An isoleucine sits on a helix among charged neighbours, an oily spot in a largely acidic site on the ADP-ribose pyrophosphatase of Thermobacillus. This enzyme is the target, and the binder is a nanobody. All structures and changes in binding described here come from computer prediction, with nothing measured at the bench.

Target: MNPYPDYRIAVEAIIVHEGKVLLAKRADNGAWYVPAGKAKYEETPKEAVIREVREETNLEVDSIEELHVRAFKGRKASGDFYSVMFTYLVRPGNGDIRSFRLNDEHTEYAWAGRQELGDSRYDSLLPEVRRIVANVLSSRW

Starting nanobody: QVQLVESGGALVQPGGSLRLSCAASGFTLSDVFLRWYRQAPGKEREWVAGMDLGYSSASYEDSVKGRFTISRDDARNTVYLQMNSLKPEDTAVYYCNVLDKKSYWGQGTQVTVSS

Predicted structure:
């Protein structure tokens, strides 16, 4: 038995603009998330998150900082999978978000402040993501 | 303070080559992400290529993949963009950018591909 499972590299972006964080509702399961995706073979985690932000939101990254790294085990119909998730704090370029355009992986978005984060609409947000977002919203990043 | 100075922009015929330089001062290029952007007249600035300098890992926009290559010279604190098989649509002002907790921009260098 191989004691060393393969881990996929996953990334997620806490995108901050004017004291709010971007949340988006996934088309595939209706749950709220922050923009996220997987690294490709030729990518570092930073490369992956910059690409995922561009692809999912049409925003260019103007500030990037690693906030957190965690490993988790997930389950789907094809069996268990393992991931290392890199969470980045990101600020969009050009000083505004007028170029923002959500891609078709998502059906809805919101720029949420600390009080909005408590709305029951966002109950599907994973507890660990909610905690990270809450910390960002109470800090001066 | 970080300063970035691009150089090497020129007029070149289609099919030609150029090498752009981005020289940094005020810090050492190491654990930062270096990017090349370009902006054609009347268009928004667009990402062209980038390198995670901490790992010497480069990525490229599809239209330039195979034609453009990022390289680095640590002794000169400089990153290069080698541009081969140039096309008229590559005509733009090219900007060097360093991404860290904030981003820094150079002043740009003009590349014109025309017969």
């Amino acid at each position: 038995m191989n004691p060393y499972p393969d881990y996929r590299i996953a990334v997620e972006a806490i995108i901050v603009h004017e004291g709010k964080v971007l949340l988006a509702k996934r088309a595939d399961n209706g749950a709220w998330y922050v923009p996220a995706g997987k690294a490709k073979y030729e990518e570092t985690p930073k490369e992956a998150v910059i690409r995922e932000v561009r692809e999912e939101t049409n925003l260019e990254v103007d500030s990037i900082e690693e906030l957190h790294v965690r490993a988790f085990k997930g389950r789907k119909a094809s069996g268990d999978f393992y991931s290392v998730m890199f969470t980045y704090l990101v600020r969009p370029g050009n000083g505004d978000i007028r170029s923002f355009r959500l891609n078709d992986e998502h059906t809805e978005y919101a720029w949420a402040g600390r009080q909005e984060l408590g709305d029951s609409r966002y109950d599907s947000l994973l507890p660990e993501v909610r905690r990270i977002v809450a910390n960002v919203l109470s800090s001066r990043w | 303070q970080v300063q970035l100075v691009e150089s090497g922009g020129a007029l070149v015929q289609p099919g030609g080559s150029l090498r752009l330089s981005c020289a940094a001062s005020g810090f050492t290029l190491s654990d930062v992400f270096l990017r090349w952007y370009r902006q054609a007249p009347g268009k928004e600035r667009e990402w062209v290529a980038g390198m995670d300098l901490g790992y010497s890992s480069a990525s490229y926009e599809d239209s330039v993949k195979g034609r453009f290559t990022i390289s680095r010279d640590d002794a000169r604190n400089t990153v290069y963009l080698q541009m081969n098989s140039l096309k008229p649509e590559d005509t733009a002002v090219y900007y060097c950018n360093v991404l860290d907790k904030k981003s820094y921009w150079g002043q740009g260098t003009q590349v014109t591909v025309s017969s």

Residues are numbered sequentially along each chain, not by an antibody scheme. The target's Ile50 shares its helix with Lys46, Glu47 and Arg54, near a strand running from Asp62 to Glu65. Each step makes substitutions in the current lead, the best nanobody so far, and is judged against it.

## Step 1: S30D and F33I

Q: In CDR1, Ser30 has no steady target contact, while Phe33 rests against the target's Lys46, Glu47 and Ile50. What do S30D and F33I do?

A: Computed binding goes up, and this becomes the current lead. Asp30 makes no steady contact, and Ile33 keeps only Lys46. The binder's Lys101 takes over from Asp100 in bonding to the backbone of target Ile64, but leaves Glu65. Binder Leu99 loses Val61, and Asp52 comes near the like-charged Glu47. The nanobody seems to settle differently, though these contacts do not explain the gain.

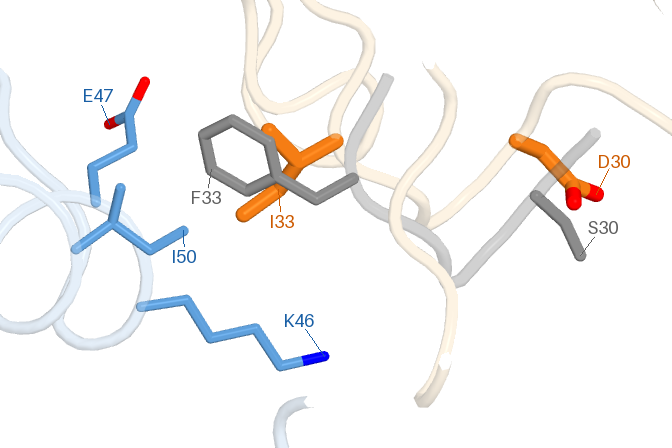
F33I and S30D with target Lys46, Glu47 and Ile50; in close-ups, old side chains are gray, new ones orange and target residues blue. Dashes in these pictures mark polar contacts in a single prediction; the discussion ignores those that don't recur across predictions.

## Step 2: S57V and K101R

Q: Ser57 in CDR2 grazes the target's Glu42 and Glu47, and the backbone of Lys101 in CDR3 hydrogen-bonds to Ser63 and Ile64. How do S57V and K101R fare?

A: The modelled interaction gets stronger, and both are carried forward. Val57 still only grazes the glutamates. Arg101 drops the Ser63 bond, keeps the one to Ile64 and forms a salt bridge with target Glu65. Arginine's broad, positive tip suits a carboxylate and plausibly helps, although Val57 may contribute.

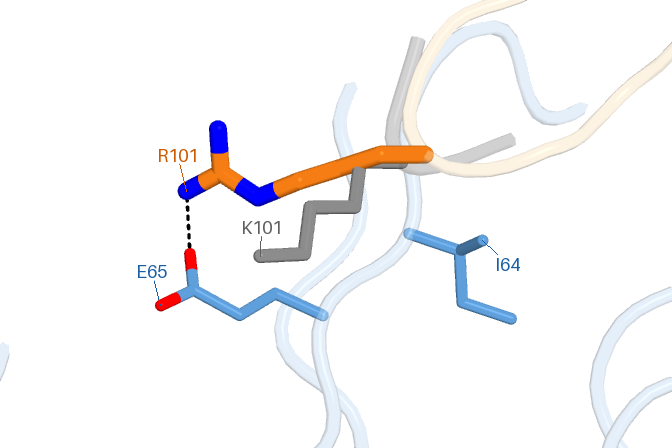
K101R with target Ile64 and Glu65.

## Step 3: I33L and R35H

Q: Ile33 leans on target Lys46. Arg35, also in CDR1, hydrogen-bonds to the backbone of target Val61, close to the like-charged Arg54. What follows from I33L and R35H?

A: Computed binding drops sharply, and no reliable complex emerges. Histidine may be too short to reach Val61, but leucine's different branching could also matter.

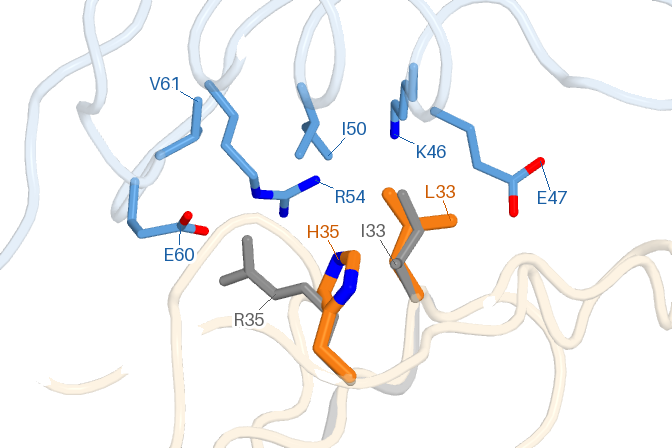
R35H and I33L, laid onto the lead's pose, with target Lys46, Glu47, Ile50, Arg54, Glu60 and Val61.

## Step 4: Y55F and K102E

Q: Tyr55 in CDR2 lies against target Glu42 and Thr44, while Lys102 in CDR3 brushes Asp62 and Ser63. What is the effect of Y55F with K102E?

A: The pair is predicted to impair binding severely, leaving the nanobody's placement uncertain. Glu102 would bring negative charge near target Asp62, and Phe55 lacks a hydroxyl suited to polar surroundings. Either could be responsible.

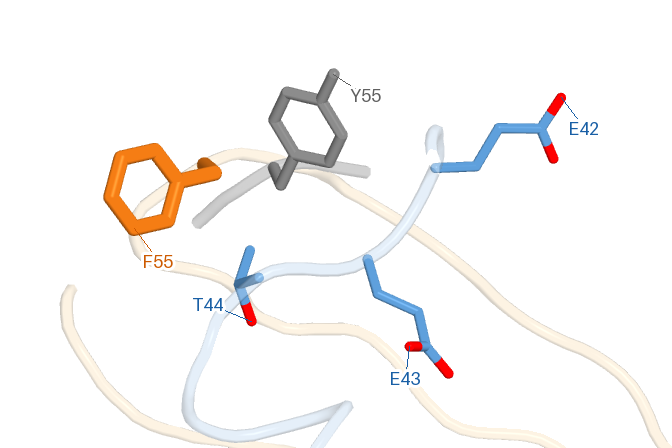
Y55F with target Glu42, Glu43 and Thr44.

## Step 5: I33W and L99K

Q: Ile33 touches target Lys46, and Leu99 in CDR3 nestles against target Ile50 and Ile64. How does the interface respond to I33W and L99K?

A: The modelled interaction gets far weaker, with no dependable arrangement. Lysine would put a charge between hydrophobic side chains, and tryptophan may crowd the helix.

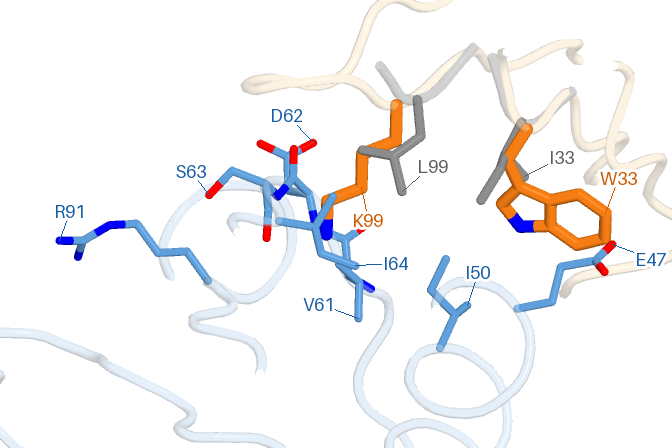
L99K and I33W, laid onto the lead's pose, with target Glu47, Ile50, Val61, Asp62, Ser63, Ile64 and Arg91.

## Step 6: D100M and R101M

Q: Asp100 skims target Lys46 and Ile64, while Arg101 bonds to the Ile64 backbone and pairs with Glu65. What happens with D100M and R101M?

A: Computed binding goes down steeply, and the complex is left unresolved. Methionine cannot form the salt bridge, which is a likely cost, though losing Asp100 might also alter the loop.

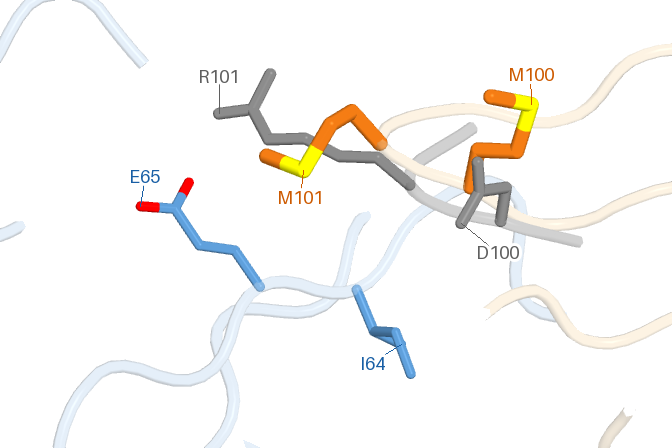
R101M and D100M with target Ile64 and Glu65.

## Step 7: D52E and S103R

Q: Asp52 in CDR2 fits against target Thr44 and Glu47, hydrogen-bonding to the first and, through its backbone, to the second. Ser103 in CDR3 holds target Asp62 by backbone and side-chain hydrogen bonds. What about D52E and S103R?

A: These are predicted to impair binding greatly, and no trustworthy pose results. Both lengthen a short polar side chain, so either may overshoot its partner, even though arginine's charge complements Asp62.

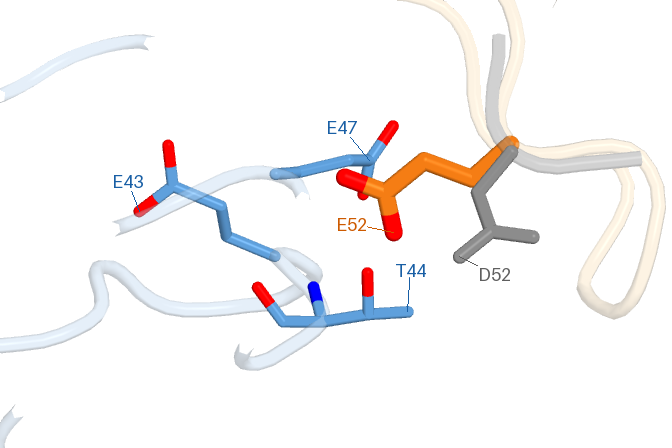
D52E, laid onto the lead's pose, with target Glu43, Thr44 and Glu47.

## Step 8: R35S and Y55K

Q: Arg35 reaches the backbone of target Val61, and Tyr55 covers Glu42 and Thr44. Where do R35S and Y55K lead?

A: The modelled interaction becomes much weaker, without a clear binding position. Serine probably cannot span the gap to Val61, and lysine gives up the flat ring. Adding positive charge near target Glu42 is not enough here.

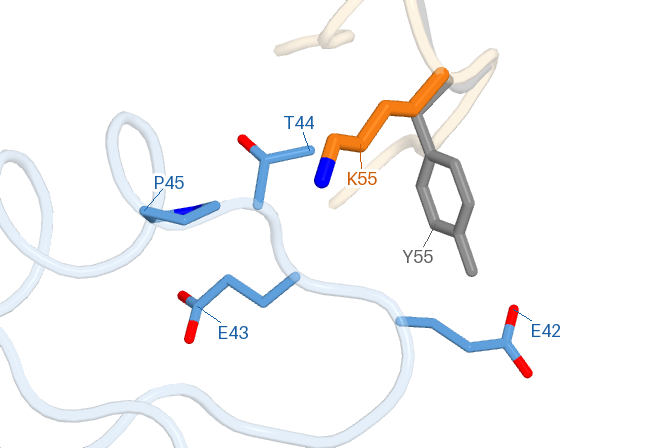
Y55K, laid onto the lead's pose, with target Glu42, Glu43, Thr44 and Pro45.

## Step 9: R35T and V57P

Q: Arg35 bonds to target Val61, whereas Val57 has only a glancing touch on Glu42 and Glu47. What comes of R35T and V57P?

A: Computed binding falls a long way, and the nanobody cannot be placed with certainty. Proline could distort CDR2, but the repeated losses with shorter residues at 35 suggest that arginine's reach matters.

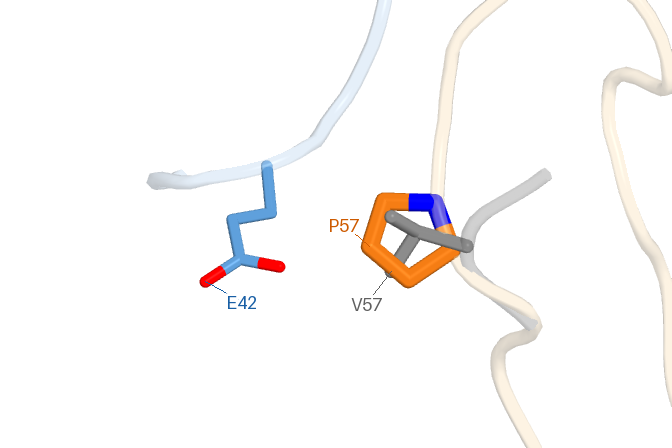
V57P, laid onto the lead's pose, with target Glu42.

## Step 10: D52Y and L99T

Q: Asp52 engages target Thr44 and Glu47, and Leu99 meets Ile50 and Ile64. How do D52Y and L99T compare with the current lead?

A: The modelled interaction is far weaker, and its geometry is doubtful. Tyrosine may be too large for the space by Thr44, while the smaller, polar threonine would cover the isoleucines less well.

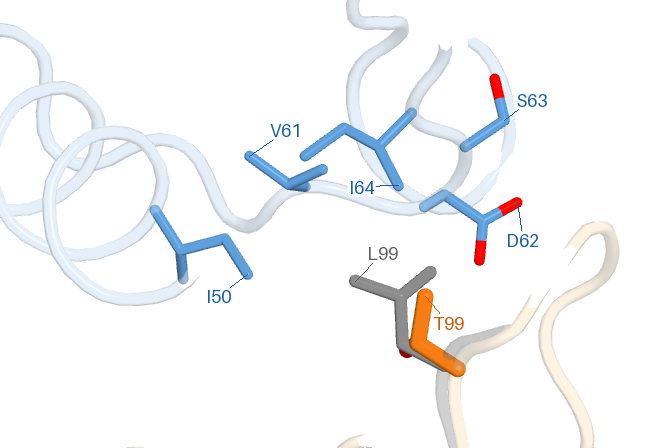
L99T, laid onto the lead's pose, with target Ile50, Val61, Asp62, Ser63 and Ile64.

## Step 11: M51N and D52I

Q: Met51 in CDR2 just reaches target Glu47, and its neighbour Asp52 hydrogen-bonds to Thr44. What do M51N and D52I bring?

A: Computed binding goes down heavily, with no credible docking. Isoleucine removes the like-charge pairing with Glu47, but its side chain cannot hydrogen-bond to Thr44, which may cost more. Asn51 cannot be cleared on this evidence.

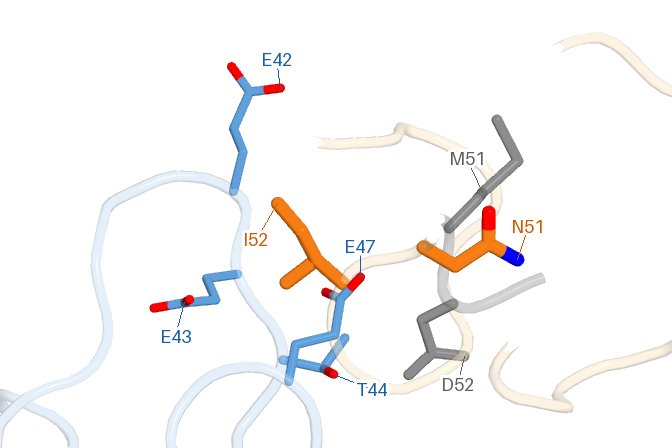
D52I and M51N, laid onto the lead's pose, with target Glu42, Glu43, Thr44 and Glu47.

## Step 12: D52Q and R101W

Q: Asp52 bonds to target Thr44, and Arg101 forms the salt bridge to Glu65. What is the result of D52Q and R101W?

A: This is predicted to impair binding badly, and the pose is again unreliable. Glutamine can hydrogen-bond but, like glutamate, may be too long. Tryptophan has no charge to offer Glu65.

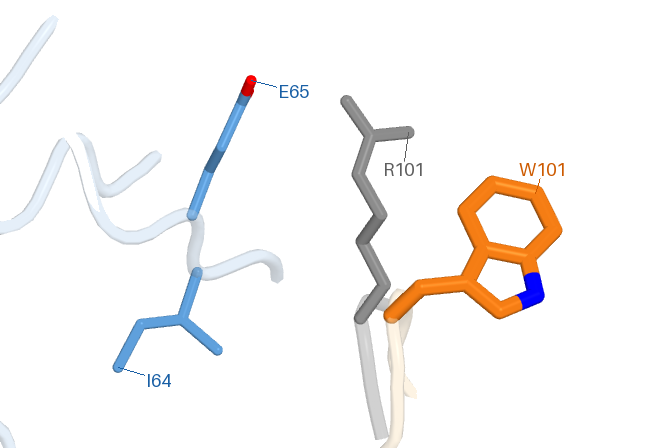
R101W, laid onto the lead's pose, with target Ile64 and Glu65.

## Step 13: G54K and D100E

Q: Gly54 in CDR2 has no lasting target contact, and Asp100 lightly touches target Lys46 and Ile64. What do G54K and D100E change?

A: Computed binding goes down, so the current lead stays. Lys54 finds no steady partner, Glu100 brushes only Ile64, and binder Tyr55 comes away from target Glu42. Lysine may shift the neighbouring tyrosine, though Glu100 could share the blame.

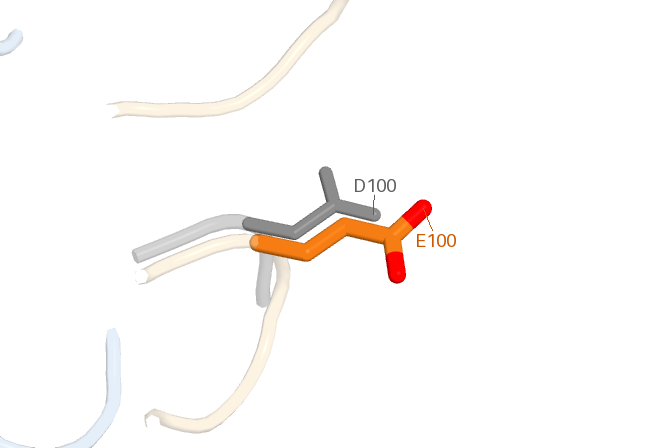
D100E, with no target residue close enough to be drawn.

## Step 14: M51N and V57P

Q: Met51 grazes target Glu47, and Val57 grazes Glu42 and Glu47. What happens when M51N and V57P come together?

A: Computed binding stays about level, and neither is kept. Asn51 still skims Glu47, Pro57 settles against Glu42, and binder Ser56 gains a hydrogen bond to Glu47. Tyr55, however, loses Glu42 and Thr44, so gains and losses may cancel. Since this pair is tolerated, R35T and D52I become the likelier causes of the drops in steps 9 and 11.

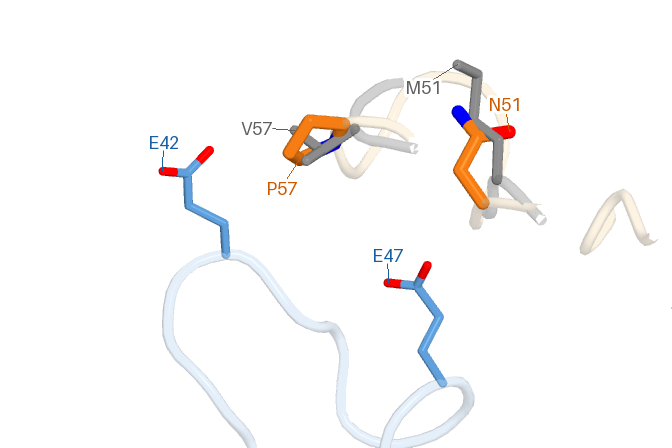
V57P and M51N with target Glu42 and Glu47.

## Step 15: M51F and L99N

Q: Met51 sits at the fringe of target Glu47, while Leu99 presses on Ile50 and Ile64. How do M51F and L99N turn out?

A: The modelled interaction weakens drastically, and no convincing complex forms. Asparagine is near leucine in size but polar, probably a poor match for isoleucines. The bulk of Phe51 may also disturb CDR2.

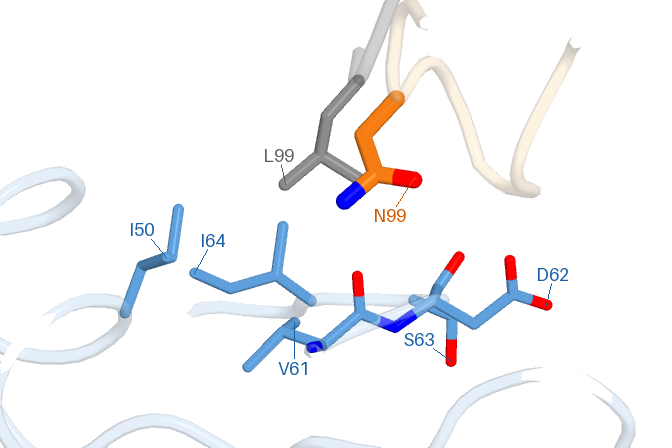
L99N, laid onto the lead's pose, with target Ile50, Val61, Asp62, Ser63 and Ile64.

## Step 16: G54S and S56G

Q: Gly54 and Ser56 flank the binder's Tyr55, and neither touches the target steadily. What is the outcome of G54S and S56G?

A: Computed binding goes up greatly, making this the current lead. Neither new residue has a steady contact, but Tyr55 gains a hydrogen bond to target Glu42. Glycine allows backbone angles that other residues resist, so moving it may let the loop aim the tyrosine better. The separate effects are unknown.

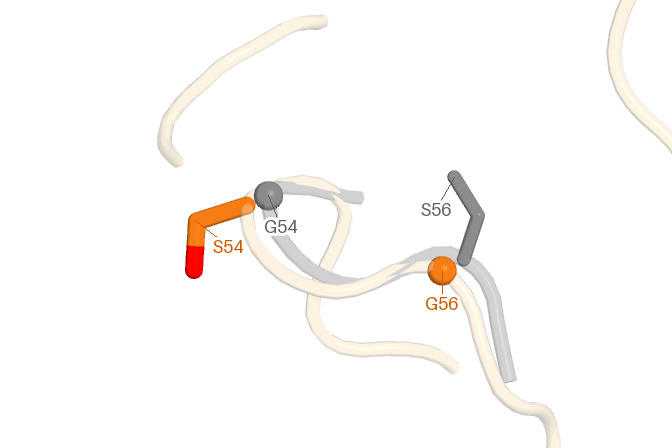
G54S and S56G, with no target residue close enough to be drawn.

## Step 17: Y55F and L99I

Q: Tyr55 now hydrogen-bonds to target Glu42 while lying against it and Thr44, and Leu99 contacts Ile50 and Ile64. What do Y55F and L99I do?

A: They are predicted to impair binding by a wide margin. Phe55 keeps the packing but loses the hydrogen bond. Ile99 leaves Ile50 and lies along target Val61 to Ile64. The backbone bond to Ile64 passes from binder Arg101 to Asp100, and Arg101 bonds to Ser63 instead. The missing hydroxyl, the shifted CDR3 or both could account for the loss.

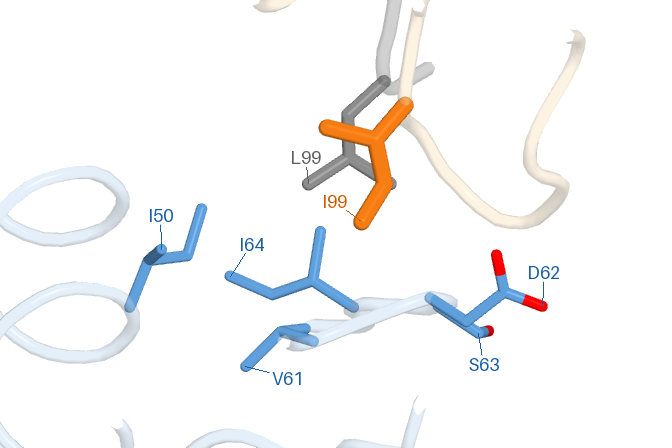
L99I with target Ile50, Val61, Asp62, Ser63 and Ile64.

## What this target wants

The best design comes from step 16 and carries S30D, F33I, G54S, S56G, S57V and K101R. Its predicted interface is confident, and its computed binding is far above that of the start.

Final nanobody: QVQLVESGGALVQPGGSLRLSCAASGFTLDDVILRWYRQAPGKEREWVAGMDLSYGVASYEDSVKGRFTISRDDARNTVYLQMNSLKPEDTAVYYCNVLDRKSYWGQGTQVTVSS

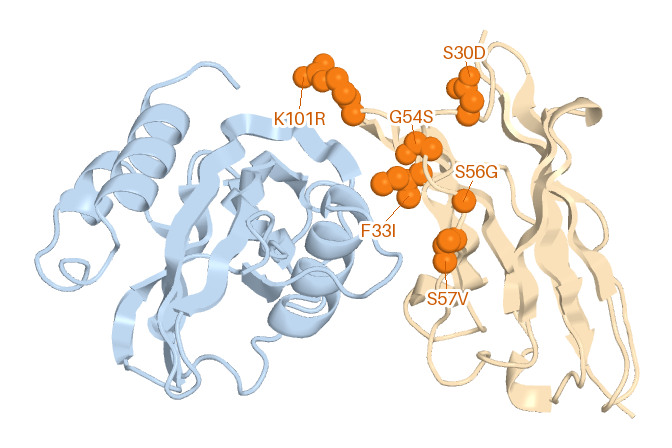
The final complex, with the target pale blue, the binder pale orange and side chains that differ from the start as orange spheres.

Because substitutions come in pairs, each preference is an inference. In CDR3, the predictions favor leucine at 99 against the target's Ile50 and Ile64, and arginine at 101 to pair with Glu65. Backbone bonds from Arg101 and Ser103 hold the target's strand, with the small serine also bonding to Asp62.

In CDR1, they favor a long arginine at 35 reaching the backbone of target Val61, with Ile33 against Lys46. Framework Tyr37 and Trp47, never varied, meet target Glu60 and Arg54. In CDR2, they favor a short aspartate at 52 for Thr44, and tyrosine at 55 for Glu42, flanked by Ser54 and Gly56. Positions 51 and 57 appear more forgiving.

The predictions argue against shortening Arg35, enlarging Asp52 or making it hydrophobic, removing the charge at 101, and replacing Leu99, especially with something polar. Like-charge neighbours alone are a poor reason to substitute: Arg35 and Asp52 each have one, yet every variant replacing either has much weaker computed binding.